# Tuning an antibody Fv against a Clostridium spore protein

The target was an alpha/beta-type small, acid-soluble spore protein from Clostridium: MADRTMKKVIKAKLKANKELTEEEKLREKIKYEIAEELGLMDKVNREGWGGLSAGETGRIGGIMAKRKKENNP

The starting binder was an antibody Fv: VH: EVQLVESGGGLVQPGGSLRLSCAASGFDISDYSMHWVRQAPGKGLEWVAATLPVFGIATYADSVKGRFTISADTSKNTAYLQMNSLRAEDTAVYYCARANFDLGNGLDYWGQGTLVTVSS VL: DIQMTQSPSSLSASVGDRVTITCRASQSVGSYLAWYQQKPGKAPKLLIYSASSLYSGVPSRFSGSRSGTDFTLTISSLQPEDFATYYCQQSYSDFTFGQGTKVEIK

Predicted starting complex, target first:
Amino acid sequence: MADRTMKKVIKAKLKANKELTEEEKLREKIKYEIAEELGLMDKVNREGWGGLSAGETGRIGGIMAKRKKENNP
Amino acid sequence: EVQLVESGGGLVQPGGSLRLSCAASGFDISDYSMHWVRQAPGKGLEWVAATLPVFGIATYADSVKGRFTISADTSKNTAYLQMNSLRAEDTAVYYCARANFDLGNGLDYWGQGTLVTVSS
Amino acid sequence: DIQMTQSPSSLSASVGDRVTITCRASQSVGSYLAWYQQKPGKAPKLLIYSASSLYSGVPSRFSGSRSGTDFTLTISSLQPEDFATYYCQQSYSDFTFGQGTKVEIK
């Protein structure tokens, strides 16, 4: 599954007359923002999200958890 | 109280399949990373797979890539390990554990383990 | 792939002894290093996270330290309940465990 990204999955879902929820759209945006902040987007584009290590995935999760605490103090 | 309970282990022939479940209580798995770690009889710990349920990201050890699939169902607060094309060297106790982001991704809670035996 | 070389593989010690276990990473893992204790038939328990931070409920006789890629777990005065196998584990990349150190009663 080289080079297949969630953007491609979202586009395929739209072609199949499926509609993304507002929550799905926001989650995708945040996922990409966090990966870019961590400098992981080149790796994601090259290898997909499954090409990340567990440590890289954990750092993505840590930033999401921190943002969740800041938005809901 | 945080608890993780594994199930689904058993005896299976080489080439067979099993699905392990990890039922979590006392926390929401969407706030953590969920892991499988295995231990062959008399051997050390070997990390197998991780999932980040909030984003649906899954990662695998090279030894199981293409054969195992980790997943999560956040509505059931449960993680899964689908194991296909099993081999004798997959024989182990399989532990489910959660990684805590505030603890440097330390595995702060583990289940009791479930035994998978792959025997020809 | 980051290899974790743990030493010694086993040791014999008496109650009250100072015990030191080392773990070397094949490349930098920063402070993404944890230590676990495992007793026979039981799941591992987290002792130290982030190289040197003591996990809640763990006795203060346990400590961890880092010097570059070398990590040390120290038990300052070994107690009867400390006879177990200890594992280091890096979480910087894919989670890799050391081979384990079995601490046995002398």
């Amino acid at each position: 599954m080289a080079d297949r990204t969630m953007k491609k999955v979202i586009k395929a879902k739209l072609k199949a007359n499926k509609e993304l929820t507002e929550e799905e759209k926001l989650r995708e945006k945040i996922k990409y923002e966090i990966a870019e902040e961590l400098g992981l987007m080149d790796k994601v584009n090259r290898e997909g999200w499954g090409g990340l290590s567990a440590g890289e995935t954990g750092r993505i999760g840590g930033i999401m958890a921190k943002r969740k605490k800041e938005n809901n103090p | 109280e945080v608890q993780l309970v594994e199930s689904g282990g058993g005896l299976v022939q080489p080439g067979g399949s099993l699905r392990l479940s990890c039922a979590a209580s006392g926390f929401d798995i969407s706030d953590y990373s969920m892991h499988w770690v295995r231990q062959a009889p008399g051997k050390g710990l070997e990390w197998v797979a991780a999932t980040l349920p909030v984003f649906g990201i899954a990662t695998y050890a090279d030894s199981v890539k293409g054969r195992f699939t980790i997943s999560a169902d956040t509505s059931k607060n449960t993680a899964y390990l689908q194991m296909n094309s099993l081999r004798a060297e997959d024989t182990a106790v399989y532990y489910c554990a959660r990684a805590n982001f505030d603890l440097g991704n330390g595995l702060d809670y583990w289940g009791q383990g479930t035994l998978v035996t792959v025997s020809s | 792939d980051i290899q974790m070389t743990q030493s010694p593989s086993s040791l014999s010690a008496s109650v009250g002894d100072r015990v030191t276990i080392t773990c070397r990473a094949s490349q930098s893992v920063g402070s993404y290093l944890a230590w676990y204790q495992q007793k026979p038939g039981k799941a591992p328990k987290l002792l130290i996270y982030s190289a040197s931070s003591l996990y809640s409920g763990v006795p203060s006789r346990f400590s961890g330290s880092r010097s570059g890629t070398d990590f040390t777990l120290t038990i300052s005065s070994l107690q009867p309940e400390d006879f177990a196998t200890y594992y280091c584990q890096q979480s910087y990349s894919d989670f890799t465990f050391g081979q384990g150190t079995k601490v046995e009663i002398k």

The site was mostly helical, spanning target Arg27 to Ile34 and Trp49 to Lys69. It combined hydrophobic side chains, several glycines and alanines, and basic residues.

Numbering runs sequentially along each chain. Binder residues are labelled VH or VL, and all others belong to the target. Each mutant was compared with the template, the best design up to that point. All structures and outcomes came from computation, with no experimental test.

## 1. VH L103Y and VL F95P

VH Leu103 in CDR-H3 had no steady target contact, while VL Phe95 in CDR-L3 rested against Ala54. The double mutant was predicted to bind better and became the template. VH Tyr103 also made no steady contact, and VL Pro95 still met Ala54. Proline may have stiffened its loop, but neither substitution was tried alone.

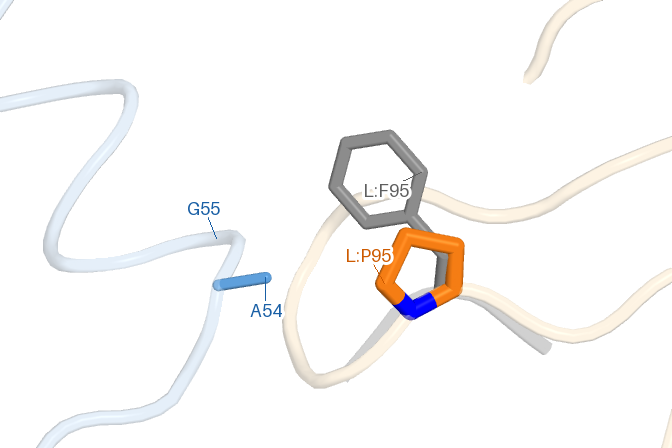
VL F95P near target Ala54 and Gly55, with the old side chain gray, the new one orange and target residues blue. In every panel, a dashed line is a polar contact in that particular model; the text counts only contacts that most of the models share.

## 2. VL Y32S

VL Tyr32 in CDR-L1 lay against Arg59. With serine there, predicted affinity was essentially unchanged, and the template stayed. The Arg59 contact disappeared, while the VH Phe55 backbone gained a hydrogen bond to Lys31. The tyrosine's contact was probably either minor or compensated.

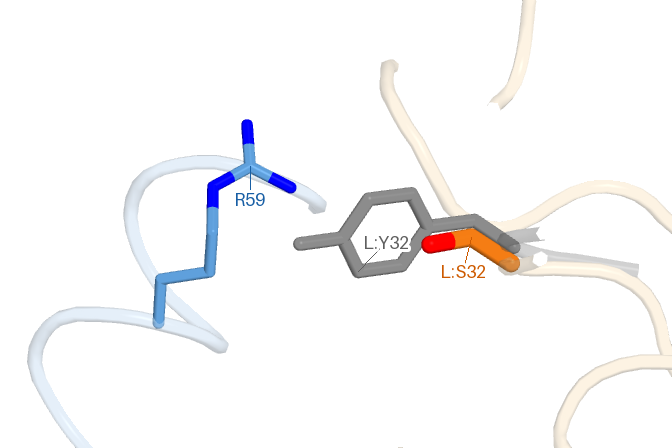
VL Y32S beside target Arg59.

## 3. VH I57Q

VH Ile57 in CDR-H2 touched Trp49 and Thr57. The mutant scored below the template. Glutamine hydrogen-bonded to Thr57 and the backbone of target Leu52, but VH Leu52 shifted from Ile60 and Gly61 to Thr57, and VH Trp47 lost Ala54. The new polar bonds apparently did not repay the disturbed packing.

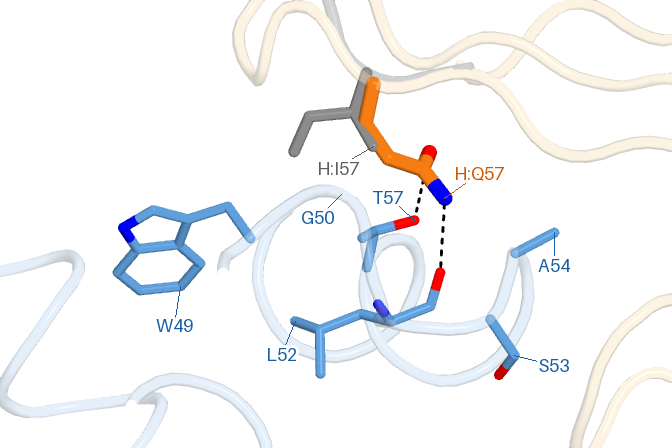
VH I57Q near target Trp49, Leu52 and Thr57, with the old binder laid onto the new pose.

## 4. VH T59P and VL Y92V

VH Thr59 in CDR-H2 contacted Ala54, and VL Tyr92 in CDR-L3 hydrogen-bonded to Arg59 through its backbone. Predicted binding was far weaker for this pair. VL Val92 kept the bond and VH Pro59 reached Ser53, Ala54 and Thr57, yet VH Phe101 lost Gly61 and Ala65. That loss may have mattered, though either substitution could have caused it.

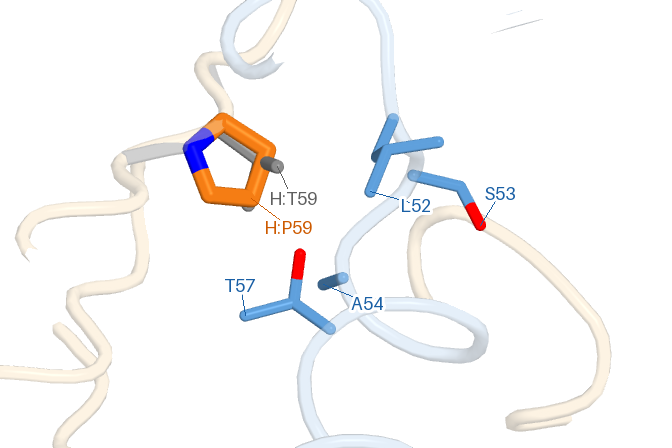
VH T59P near target Ser53, Ala54 and Thr57, with the old binder laid onto the new pose.

## 5. VH N105S and VL S93T

VH Asn105 in CDR-H3 sat against Gly58, and VL Ser93 in CDR-L3 shared a backbone-to-backbone hydrogen bond with Gly55. The mutant scored about level with the template, which was kept. VH Ser105 only grazed Gly58, and VL Thr93 preserved the bond, which needs no particular side chain.

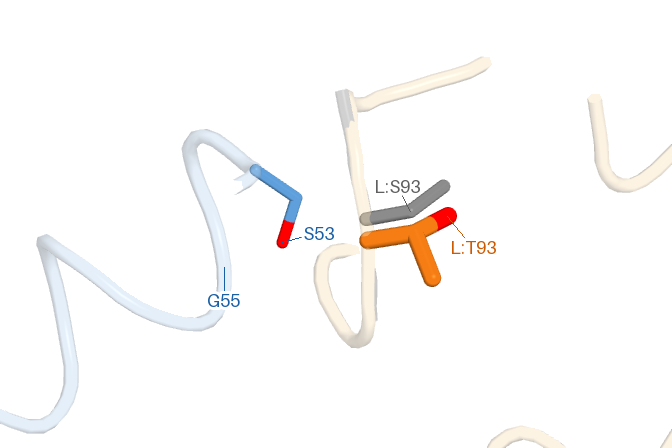
VL S93T near target Ser53 and Gly55.

## 6. VH I57N

Asparagine replaced VH Ile57, the neighbour of Trp49 and Thr57. Predicted affinity decreased. The new side chain merely brushed Trp49, Gly50 and Thr57, and VH Trp47 and VH Leu52 lost the same contacts as with glutamine. Both amides thus suggested that a hydrophobic residue here held the surrounding packing in place.

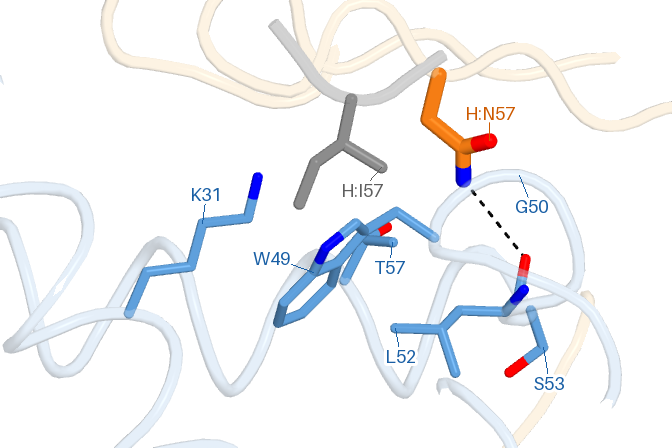
VH I57N near target Trp49, Gly50 and Thr57.

## 7. VH V54P

VH Val54 in CDR-H2 made only glancing contact with Arg27. The mutant was predicted to bind far worse. Proline touched Arg27 just as lightly, so contacts did not explain the result. A second proline directly after VH Pro53 may have strained the loop.

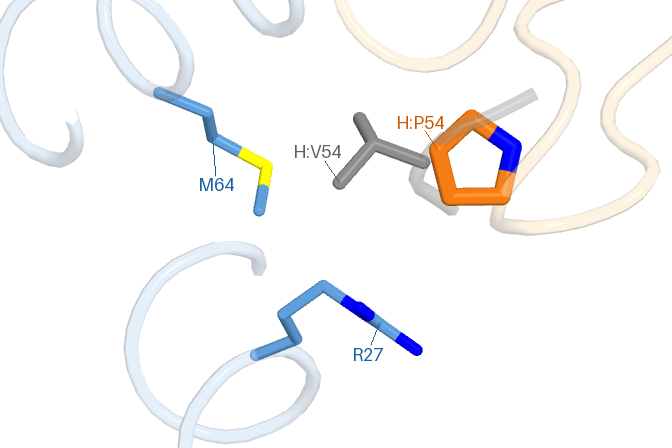
VH V54P near target Arg27 and Met64.

## 8. VH A58T

VH Ala58 in CDR-H2 scarcely reached Gly50. Threonine was expected to help, and this mutant became the template. Contact with Gly50 remained marginal and offered no explanation. A beta-branched residue might have steadied the backbone between VH Ile57 and VH Thr59.

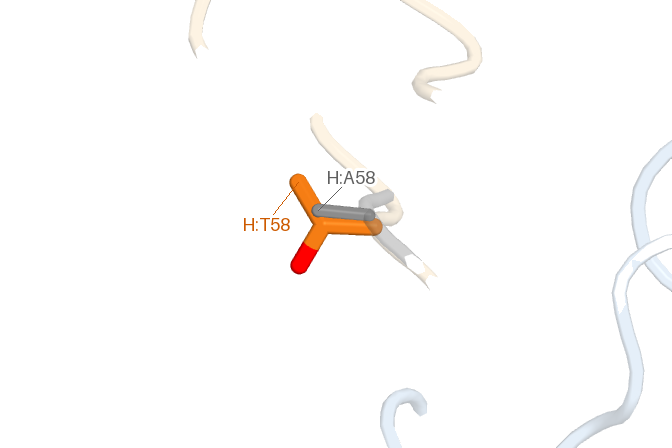
VH A58T, with no target residue close enough to be drawn.

## 9. VL D94T

VL Asp94 in CDR-L3 leaned on Ser53 and hydrogen-bonded to the Ala54 backbone. The substitution was expected to hurt greatly. Threonine lost the bond and hardly touched Ser53. The carboxylate had probably anchored the start of this target helix, where free backbone NH groups favor a negative partner.

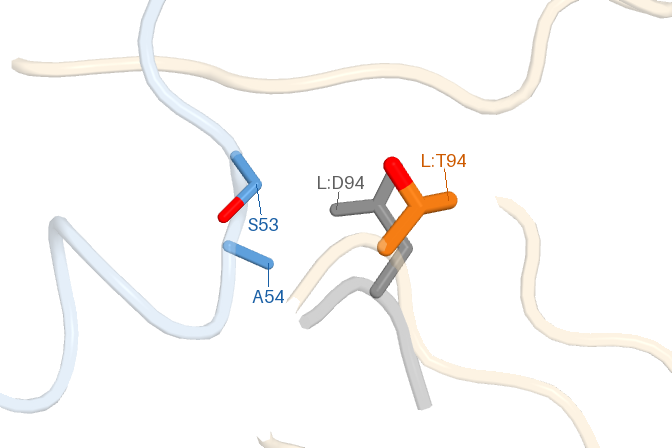
VL D94T near target Ser53 and Ala54.

## 10. VH L52K and VL Y32R

VH Leu52 in CDR-H2 covered Ile60 and Gly61, while VL Tyr32 contacted Arg59. This mutant scored far below the template. The complex could not be modelled with confidence, leaving its contacts unknown. Lysine on a hydrophobic patch and arginine beside Arg59 were both plausible causes.

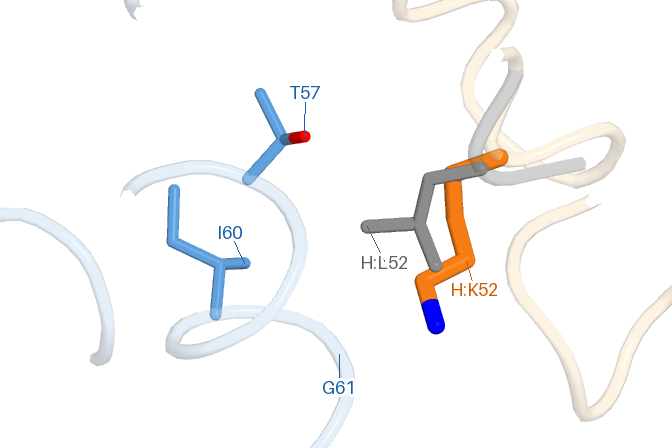
VH L52K near target Thr57, Ile60 and Gly61, with the mutant laid onto the earlier design's pose.

## 11. VH L52D

Aspartate alone replaced VH Leu52, the partner of Ile60 and Gly61. Predicted affinity decreased sharply. Aspartate touched Thr57 instead, and the pose shifted, bringing the binder to Arg4 and Lys7 and breaking the salt bridge from VH Asp31 to Lys68. Together with the lysine mutant, this suggested that the patch tolerated charge poorly.

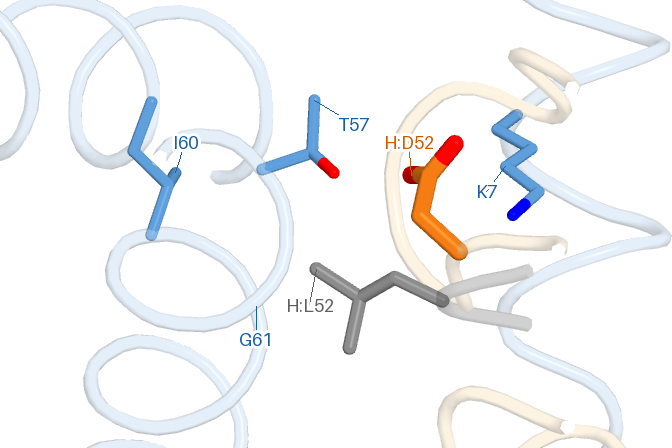
VH L52D with target Lys7, Thr57, Ile60 and Gly61.

## 12. VH S33Q

VH Ser33 in CDR-H1 had no lasting target contact. With glutamine, predicted binding was stronger, and the mutant became the template. The longer side chain hydrogen-bonded to Thr57 and the Ala54 backbone. Unlike glutamine at VH position 57, it added bonds without sacrificing existing packing, which likely explained the gain.

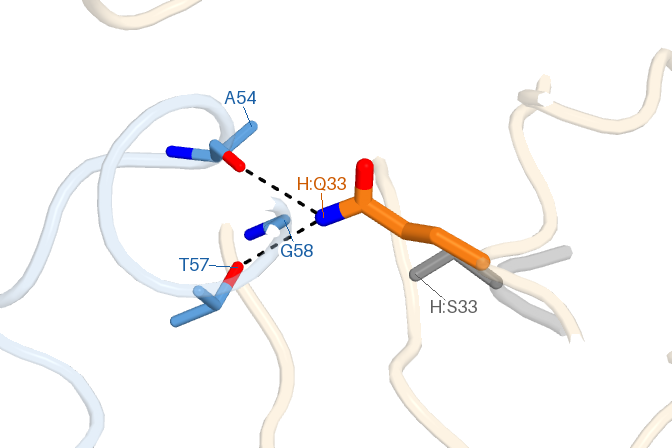
VH S33Q near target Ala54, Thr57 and Gly58.

## 13. VH F55V and VH F101N

VH Phe55 in CDR-H2 nestled among Arg27, Lys31, Ile34, Ile60 and Met64, and VH Phe101 in CDR-H3 lay across Gly58, Gly61, Gly62 and Ala65. The mutant was predicted to bind worse. Valine retained only Lys31 and Met64, asparagine only Gly62, and VH Asp102 lost its salt bridge to Lys69. Smaller side chains probably left these surfaces poorly covered, though their separate costs were unknown.

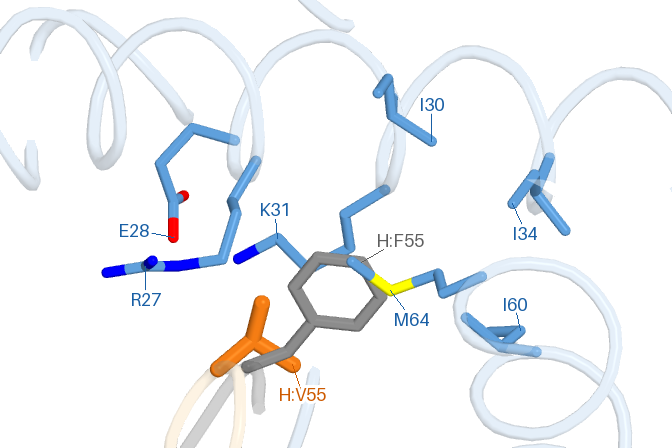
VH F55V near target Arg27, Lys31, Ile34, Ile60 and Met64.

## 14. VH S30D and VH N105L

VH Ser30 in CDR-H1 skimmed Lys68, and VH Asn105 touched Gly58. Predicted binding hardly changed, so the template remained. VH Asp30 formed a salt bridge with Lys68, and VH Leu105 contacted Gly55 as well as Gly58. The bridge may have added little because VH Asp31 already paired with that lysine.

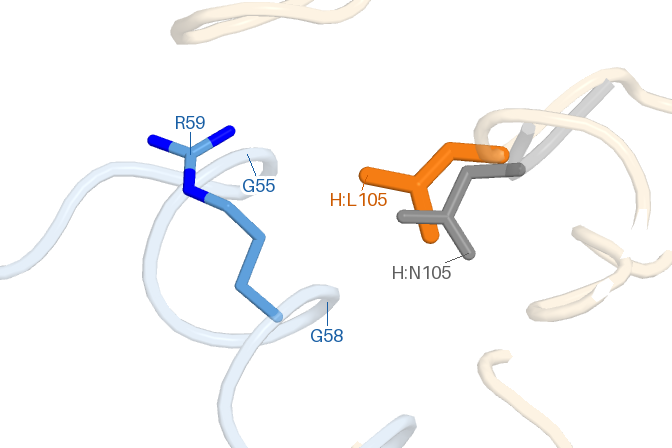
VH N105L near target Gly55, Gly58 and Arg59, with the old binder laid onto the new pose.

## 15. VH F55K

Lysine replaced VH Phe55, whose ring met Arg27, Lys31, Ile34, Ile60 and Met64. The mutant scored far below the template. Lysine kept Met64 and formed a salt bridge with Glu28, but sat close to the like-charged Arg27. VH Asp102 again lost Lys69. Reduced hydrophobic packing, as with valine, was probably compounded by repulsion.

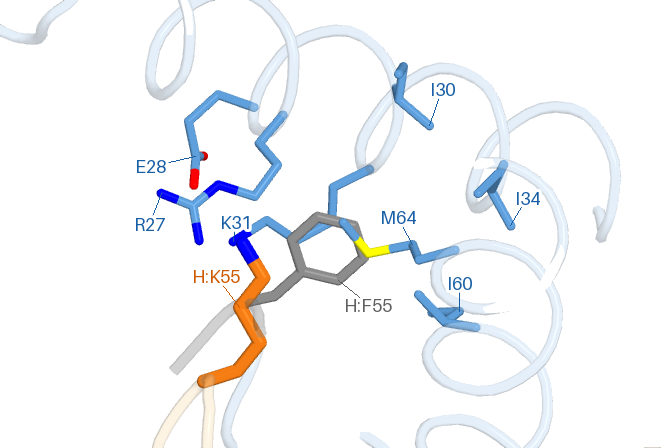
VH F55K near target Arg27, Glu28 and Met64.

## The final design and what the target wants

The best design carried VH S33Q, VH A58T, VH L103Y and VL F95P, and was predicted to bind far better than the starting Fv.

Its sequence was: VH: EVQLVESGGGLVQPGGSLRLSCAASGFDISDYQMHWVRQAPGKGLEWVAATLPVFGITTYADSVKGRFTISADTSKNTAYLQMNSLRAEDTAVYYCARANFDYGNGLDYWGQGTLVTVSS VL: DIQMTQSPSSLSASVGDRVTITCRASQSVGSYLAWYQQKPGKAPKLLIYSASSLYSGVPSRFSGSRSGTDFTLTISSLQPEDFATYYCQQSYSDPTFGQGTKVEIK

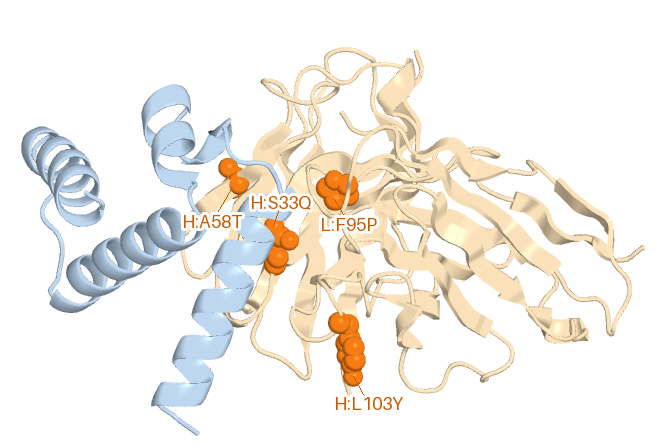
The final complex, with the target pale blue, the binder pale orange and side chains that differ from the start as orange spheres.

The predictions favored a hydrophobic core in CDR-H2: VH Leu52 over Ile60 and Gly61, a large aromatic at VH position 55 reaching Ile34, Ile60 and Met64, and VH Ile57 beside Trp49. VH Phe101 covered the glycine-rich helix face, although it was never changed alone.

Polar groups were favored where they reached the Ala54 backbone, as VL Asp94 and VH Gln33 did. VH Asp31 and VH Asp102 paired with Lys68 and Lys69. Threonine was preferred to alanine at VH position 58, and VH Tyr103 with VL Pro95 was favored as a pair. VH position 105 and VL position 93 appeared tolerant, and VL position 32 accepted serine.

The predictions argued against charges or amides in the hydrophobic core, proline at VH position 54, and giving up VL Asp94. New hydrogen bonds and salt bridges were not expected to help when they came at the cost of that core's packing.